# Fitting a nanobody to an acidic, partly oily surface

How can a protein grip a surface where negative charges lie among oily side chains? Carboxylates favor water unless offered a good partner, while aromatic rings and leucines favor being covered. A site on a DUF2442 domain-containing protein from Gammaproteobacteria poses both problems at once.

Target sequence: MNTPIDLKLDGKTVARITACSYETPWATGKVEFEDQSLFKKLIAVTSMSSFDLEMDELGLEDDEEERIWNSKLGELGISWDDLKLDHDGRWAISPADSDSQPIFSPRFYESGFMDWRQ

Starting nanobody: QVQLVESGGGLVQAGGSLRLSCAASGNLSDLRTMGWYRQTPGSQRELVATIKGYKNFDAGNTNYVDSVKGRFTISGDNAKNTVYLQMSSLKPEDTAVYYCNLEQLDPEEEKRYRYWGQGTQVTVSS

This is the structural model for those sequences.
Amino acid sequence: MNTPIDLKLDGKTVARITACSYETPWATGKVEFEDQSLFKKLIAVTSMSSFDLEMDELGLEDDEEERIWNSKLGELGISWDDLKLDHDGRWAISPADSDSQPIFSPRFYESGFMDWRQ
Amino acid sequence: QVQLVESGGGLVQAGGSLRLSCAASGNLSDLRTMGWYRQTPGSQRELVATIKGYKNFDAGNTNYVDSVKGRFTISGDNAKNTVYLQMSSLKPEDTAVYYCNLEQLDPEEEKRYRYWGQGTQVTVSS
Repeated sequence: MNTPIDLKLDGKTVARITACSYETPWATGKVEFEDQSLFKKLIAVTSMSSFDLEMDELGLEDDEEERIWNSKLGELGISWDDLKLDHDGRWAISPADSDSQPIFSPRFYESGFMDWRQ
Repeated sequence: QVQLVESGGGLVQAGGSLRLSCAASGNLSDLRTMGWYRQTPGSQRELVATIKGYKNFDAGNTNYVDSVKGRFTISGDNAKNTVYLQMSSLKPEDTAVYYCNLEQLDPEEEKRYRYWGQGTQVTVSS
């Protein structure tokens, strides 16, 4: 894939992706946001998905699981509305000299990297 | 309301294969995870596998308990709102009632919902 790649949220470029690599079914790239607040929020949303999987392995009672899940939202400093950022239909990439194409399951990390599926 | 219908269980000899299906219907959210759990009498339900891809299970992120890795595969068919568990190299210890689970988020109501199917028996004879 030709870099730099534009990362788009709802059709608007929000970041640039460089240093791409591919290990099926995931693509990985270094991602650079101008809006650091948005990037931090995306990292938090990614972390919430990982935490949800960790809770499934604990076998908690439903009410305790709900309490802990909601407490984690507060800890990460994200709202319920922020979880909509994890919606697959909102994300696309636009490689240099190419049309936009949708991507799936984008995940964002404090390392400055992201991964996604095509 | 969400409804889950499992199918595909049965009796199989050790080393054999089964494919479980779970069809979801009703008020389905775009922010959902589906999975399979299993339970033997006297024990808590055990996670087996999950798939998270919201609307697109074909590209979903999968997770497995260690005891089934390499033997079981979870997959989805988004057009049918259905997930599958392909079970291979079955062992007597895989004998259990298998339950489909759906978890979904409703950000507008700030609620997290979980739904369970009726269960389908898998019996692996030695």

Every structure and binding effect here comes from computation, with no experimental measurement. Residues are numbered sequentially along each chain, without antibody-specific numbering. Substitutions are always in the nanobody, and each variant is compared with the working design, the best so far.

## 1. L31→G / G53→H / R112→T

L31 in CDR1 and G53 in CDR2 only graze target L83 and D88, respectively. R112 in CDR3 forms salt bridges with target D52 and E65 and lies against W69. What follows from changing all three?

Result: The combination is predicted to be severely damaging. No reliable pose emerges. Threonine lacks arginine's charge and reach, but the other substitutions may share the blame.

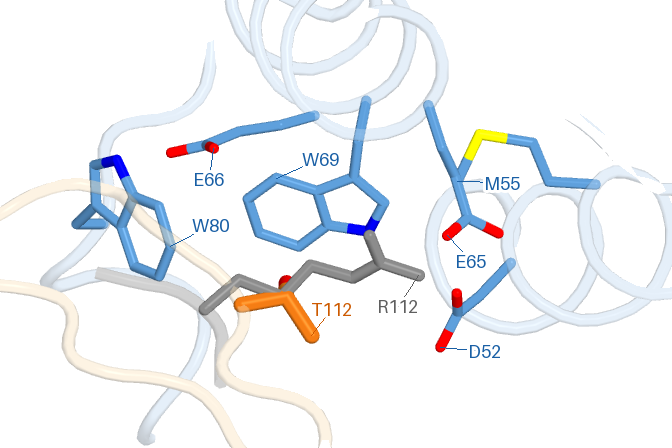
R112→T overlaid on the earlier pose near target D52, E65 and W69, with the old side chain gray, the new one orange and target residues blue. Dashes in these pictures mark polar contacts in a single prediction; only those that persist from model to model count as bonds in the text.

## 2. D30→H

D30 in CDR1 touches target H87 and hydrogen-bonds to it. How does histidine fare there?

Result: This substitution alone is predicted to be highly damaging, leaving the pose uncertain. The starting design may depend on that hydrogen bond.

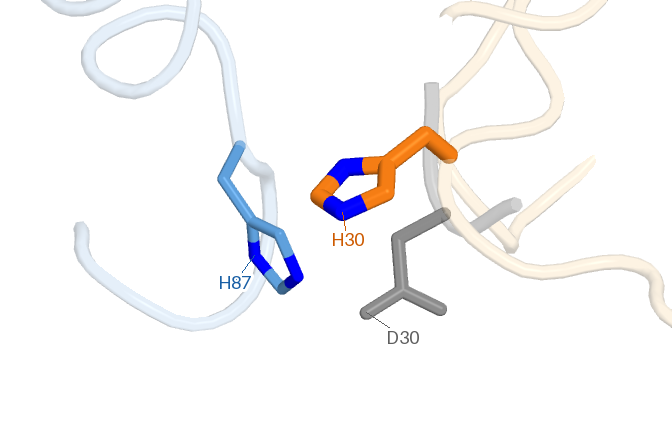
D30→H overlaid on the earlier pose beside target H87.

## 3. S29→L / D30→H / E103→K

S29 has no stable contact, D30 bonds to target H87, and E103 in CDR3 sits near target D52 and D56. What does this trio do?

Result: It is predicted to be advantageous and becomes the working design. K103 forms salt bridges with both aspartates, L29 and H30 make no lasting contact, and P107 leaves target W80. Turning repulsion into attraction probably outweighs the cost of H30, although E103→K is not tested alone.

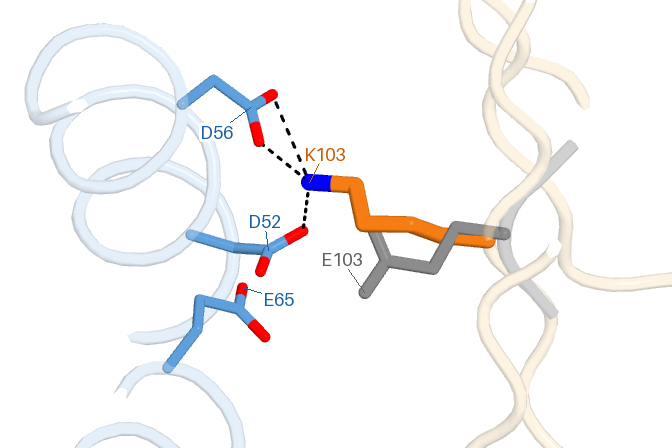
E103→K with target D52, D56 and E65.

## 4. K111→N / R112→P

K111 brushes target W80, while R112 now pairs with target D52, E65 and E66 and rests on W69. How does the loop respond?

Result: The pair is predicted to be very damaging, with no dependable pose. Two positive charges disappear beside an acidic patch, and proline may also constrain the backbone.

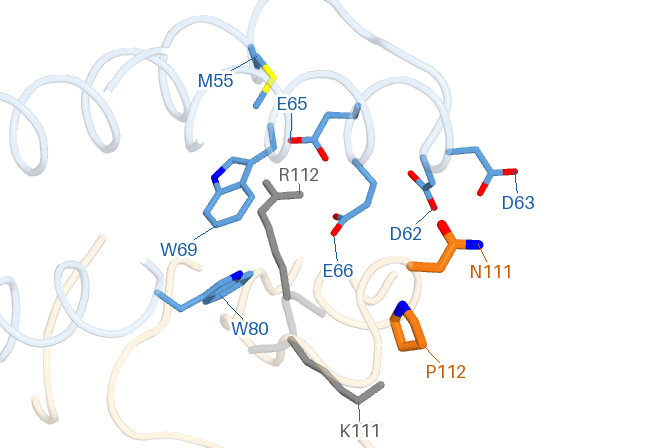
K111→N / R112→P overlaid on the earlier pose near target E65, E66, W69 and W80.

## 5. D58→Y / E110→Y / R112→K

D58 in CDR2 hydrogen-bonds to target S105 and pairs with R117. E110 lies on target W80, and R112 meets three carboxylates. What do two tyrosines and a lysine bring?

Result: The variant is predicted to be damaging. Y110 still covers W80 and K112 keeps the bridges to D52 and E65, but the E66 bridge goes and Y58 finds no partner. Framework Y37 and N63 also lose contacts. The missing ion pairs are plausible causes.

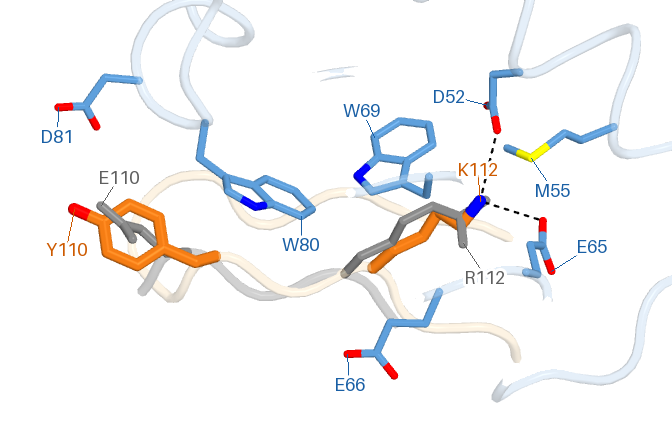
E110→Y / R112→K with target D52, E65, W69 and W80.

## 6. D106→G / P107→G / R112→K

In CDR3, D106 skims target W80, P107 rests on target K84, and R112 holds its three bridges. What happens with two glycines and a lysine?

Result: These substitutions are predicted to be strongly damaging. Neither glycine keeps a contact, K112 again misses target E66, and K52 loses its hydrogen bond to target S49. Adjacent glycines may make the loop too flexible.

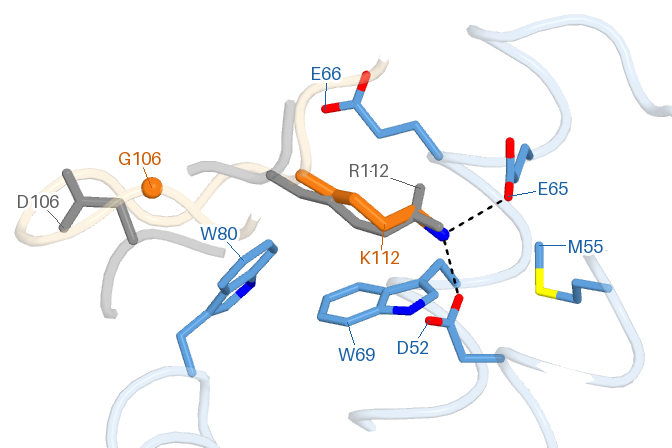
D106→G / R112→K with target D52, E65, W69 and W80.

## 7. L105→A / E110→V

L105 in CDR3 nestles against target W69 and W80, and E110 also touches W80. What is the effect of smaller nonpolar residues?

Result: Together they are predicted to be severely damaging, and the pose becomes unreliable. Alanine probably covers too little of the tryptophans, though valine's share is unknown.

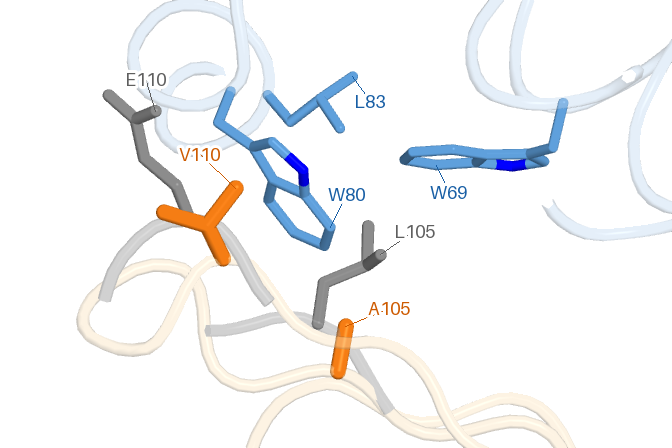
L105→A / E110→V with target W69, W80 and L83.

## 8. D58→Y

D58 engages target S105 and R117. What does tyrosine do by itself?

Result: It is predicted to be highly damaging. Y58 makes no stable contact, suggesting that the carboxylate matters. The contacts do not explain why variant 5, which includes this substitution, suffers less.

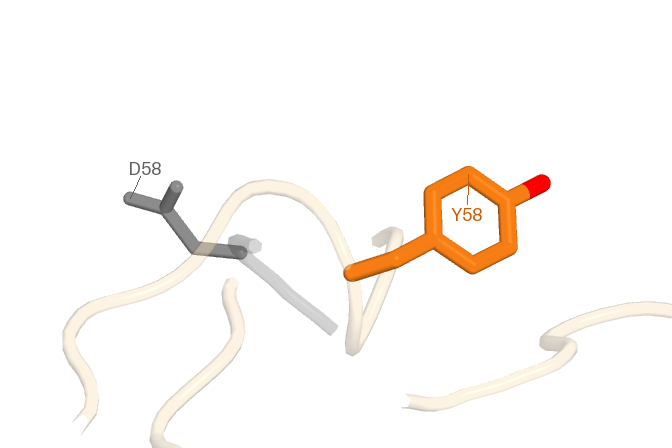
D58→Y with the earlier nanobody overlaid on the new pose and no target residue near enough to draw.

## 9. T50→L / K52→I / E110→L

In CDR2, T50 grazes target L53, while K52 hydrogen-bonds to target S49 and pairs with D86. E110 lies on target W80. How does an oilier face compare?

Result: The change is predicted to be damaging. L50 and I52 both meet target L53, L50 also touches D56, and L110 stays on W80. The added packing apparently fails to repay the loss of K52's polar bonds.

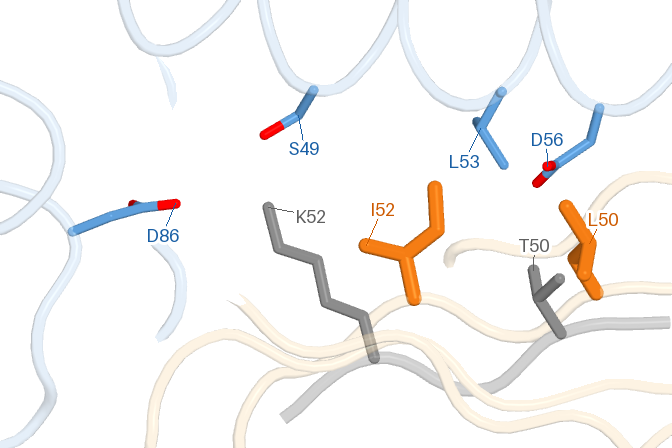
T50→L / K52→I with target S49, L53, D56 and D86.

## 10. R112→V

R112 bridges target D52, E65 and E66 and lies along W69. How does valine compare?

Result: Valine is predicted to be severely damaging, giving no trustworthy pose. This isolates position 112, where a long, positive side chain seems to serve both the acids and the ring.

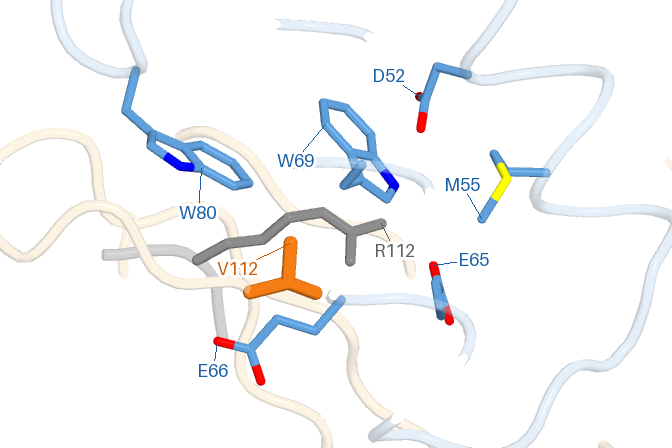
R112→V with target D52, E65, E66 and W69.

## 11. G53→N

G53 has no lasting contact in the working design. What does adding an amide side chain do?

Result: Asparagine is predicted to be advantageous and is carried forward. N53 touches target S105 and makes a backbone hydrogen bond with it. K55, A59 and N63 gain contacts with target F104, R117 and E57, respectively, while two packing contacts elsewhere lapse. CDR2 may simply seat better.

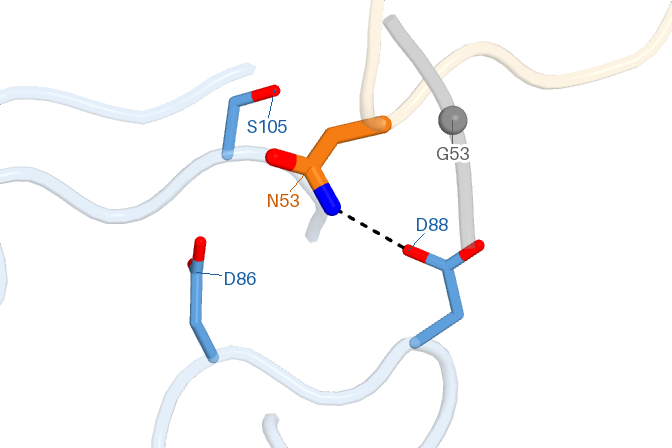
G53→N with target D86, D88 and S105.

## 12. L105→A / P107→I / E108→N

L105 touches target W69 and W80, and P107 rests on target K84. E108 pairs with K84 but lies near target D81. Where does this reshaping lead?

Result: It is predicted to be very damaging. I107 reaches W80 and K84, but A105 loses W69 and N108 has no partner. Both L105→A variants fare badly, which implicates leucine's bulk without isolating it.

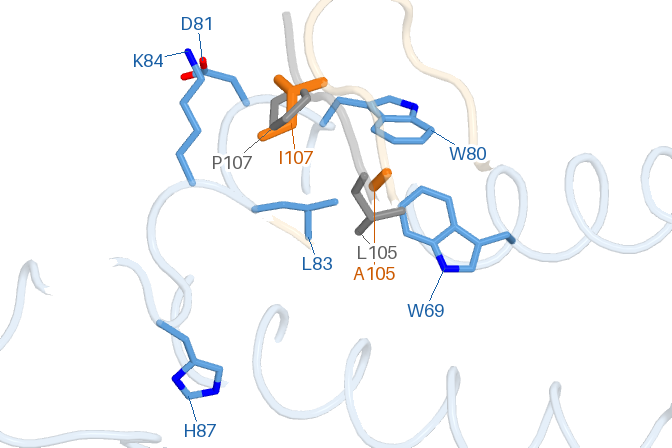
L105→A / P107→I with target W69, W80 and K84.

## 13. K55→R / R112→Y

K55 in CDR2 touches target F104 and bonds to the Q118 backbone. R112 now bridges target D52 and E65 and touches both W69 and W80. How do these replacements fare?

Result: The pair is predicted to be strongly damaging. R55 lies against target D88 and F104. Y112 hydrogen-bonds to D52 and still meets W69, but forms no salt bridge, so a neutral ring seems a poor stand-in for the charge.

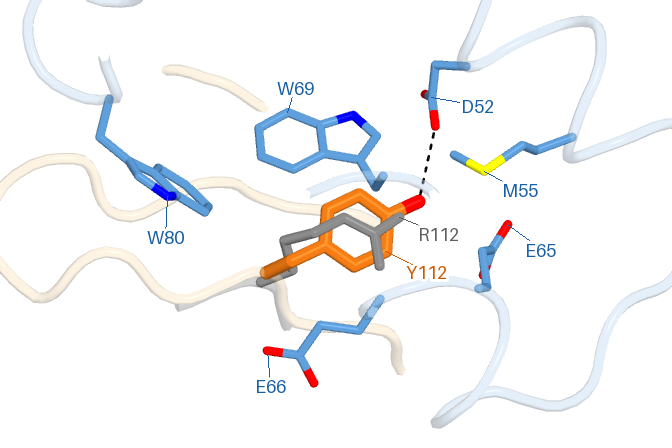
R112→Y with target D52, E65, E66 and W69.

## 14. T50→E / K55→Y

T50 lightly touches target L53 and D56, while K55 contacts target F104 and Q118. What do an acid and a ring contribute?

Result: They are predicted to be advantageous, and both join the working design. Y55 lies against target D88 and F104, E50 settles on L53 and D56, and H30 gains a hydrogen bond to target H87. Better packing may offset two lost hydrogen bonds elsewhere and E50's like charge beside D56, but neither substitution can be credited alone.

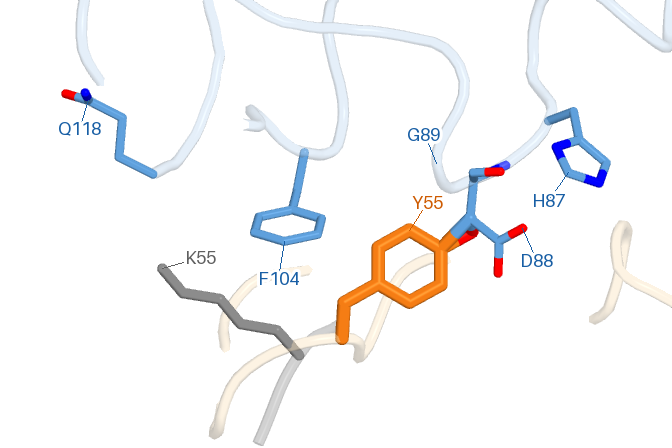
K55→Y with target D88, F104 and Q118.

## 15. Y55→H / R112→P

Y55 rests on target D88 and F104, and R112 retains its bridges and tryptophan contacts. What do histidine and proline change?

Result: The variant is predicted to be damaging. The pose shifts, taking H55 to target W26 and R107, while P112 touches target E65, E66 and W69 without salt bridges. New CDR1 contacts replace old ones and may cushion the loss.

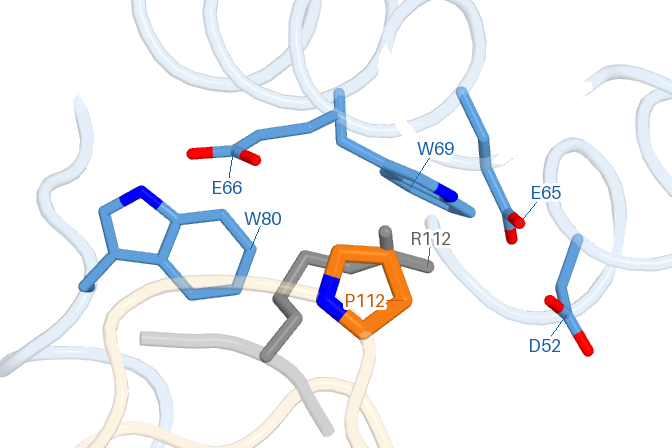
R112→P with target D52, E65, E66 and W69.

## What this target favors

The best design is variant 14, carrying S29→L / D30→H / T50→E / G53→N / K55→Y / E103→K. It is predicted to be strongly advantageous relative to the start, with a confidently modelled interface.

Final nanobody: QVQLVESGGGLVQAGGSLRLSCAASGNLLHLRTMGWYRQTPGSQRELVAEIKNYYNFDAGNTNYVDSVKGRFTISGDNAKNTVYLQMSSLKPEDTAVYYCNLKQLDPEEEKRYRYWGQGTQVTVSS

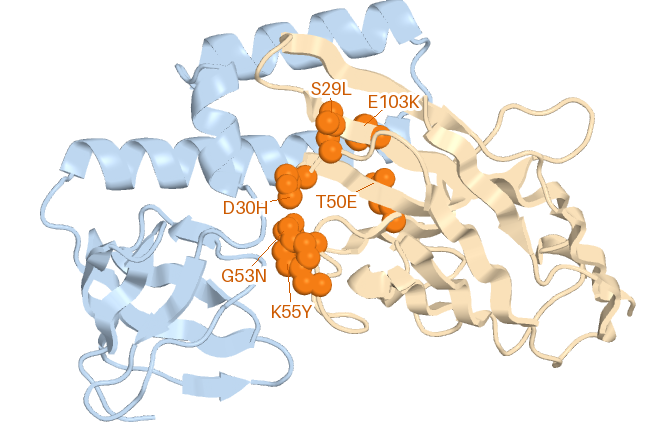
The final complex, with the target pale blue, the nanobody pale orange and side chains that differ from the start as orange spheres.

The predictions favor long, positive side chains facing target D52, D56 and E65, supplied by K103, R112 and R114, with K52 pairing with target D52 and D86. They favor leucine-sized bulk at 105 against target W69 and W80, and acids at 58 and 108 opposite target R117 and K84. Asparagine beats glycine at 53, although it keeps no stable contact in the final model. E50 with Y55 suits the surface around target L53 and F104, while H30 succeeds only alongside other substitutions.

The predictions argue against replacing R112 or D58 and, less directly, against shrinking L105, putting glycines at 106 and 107, or trading K52's salt bridges for oily contact.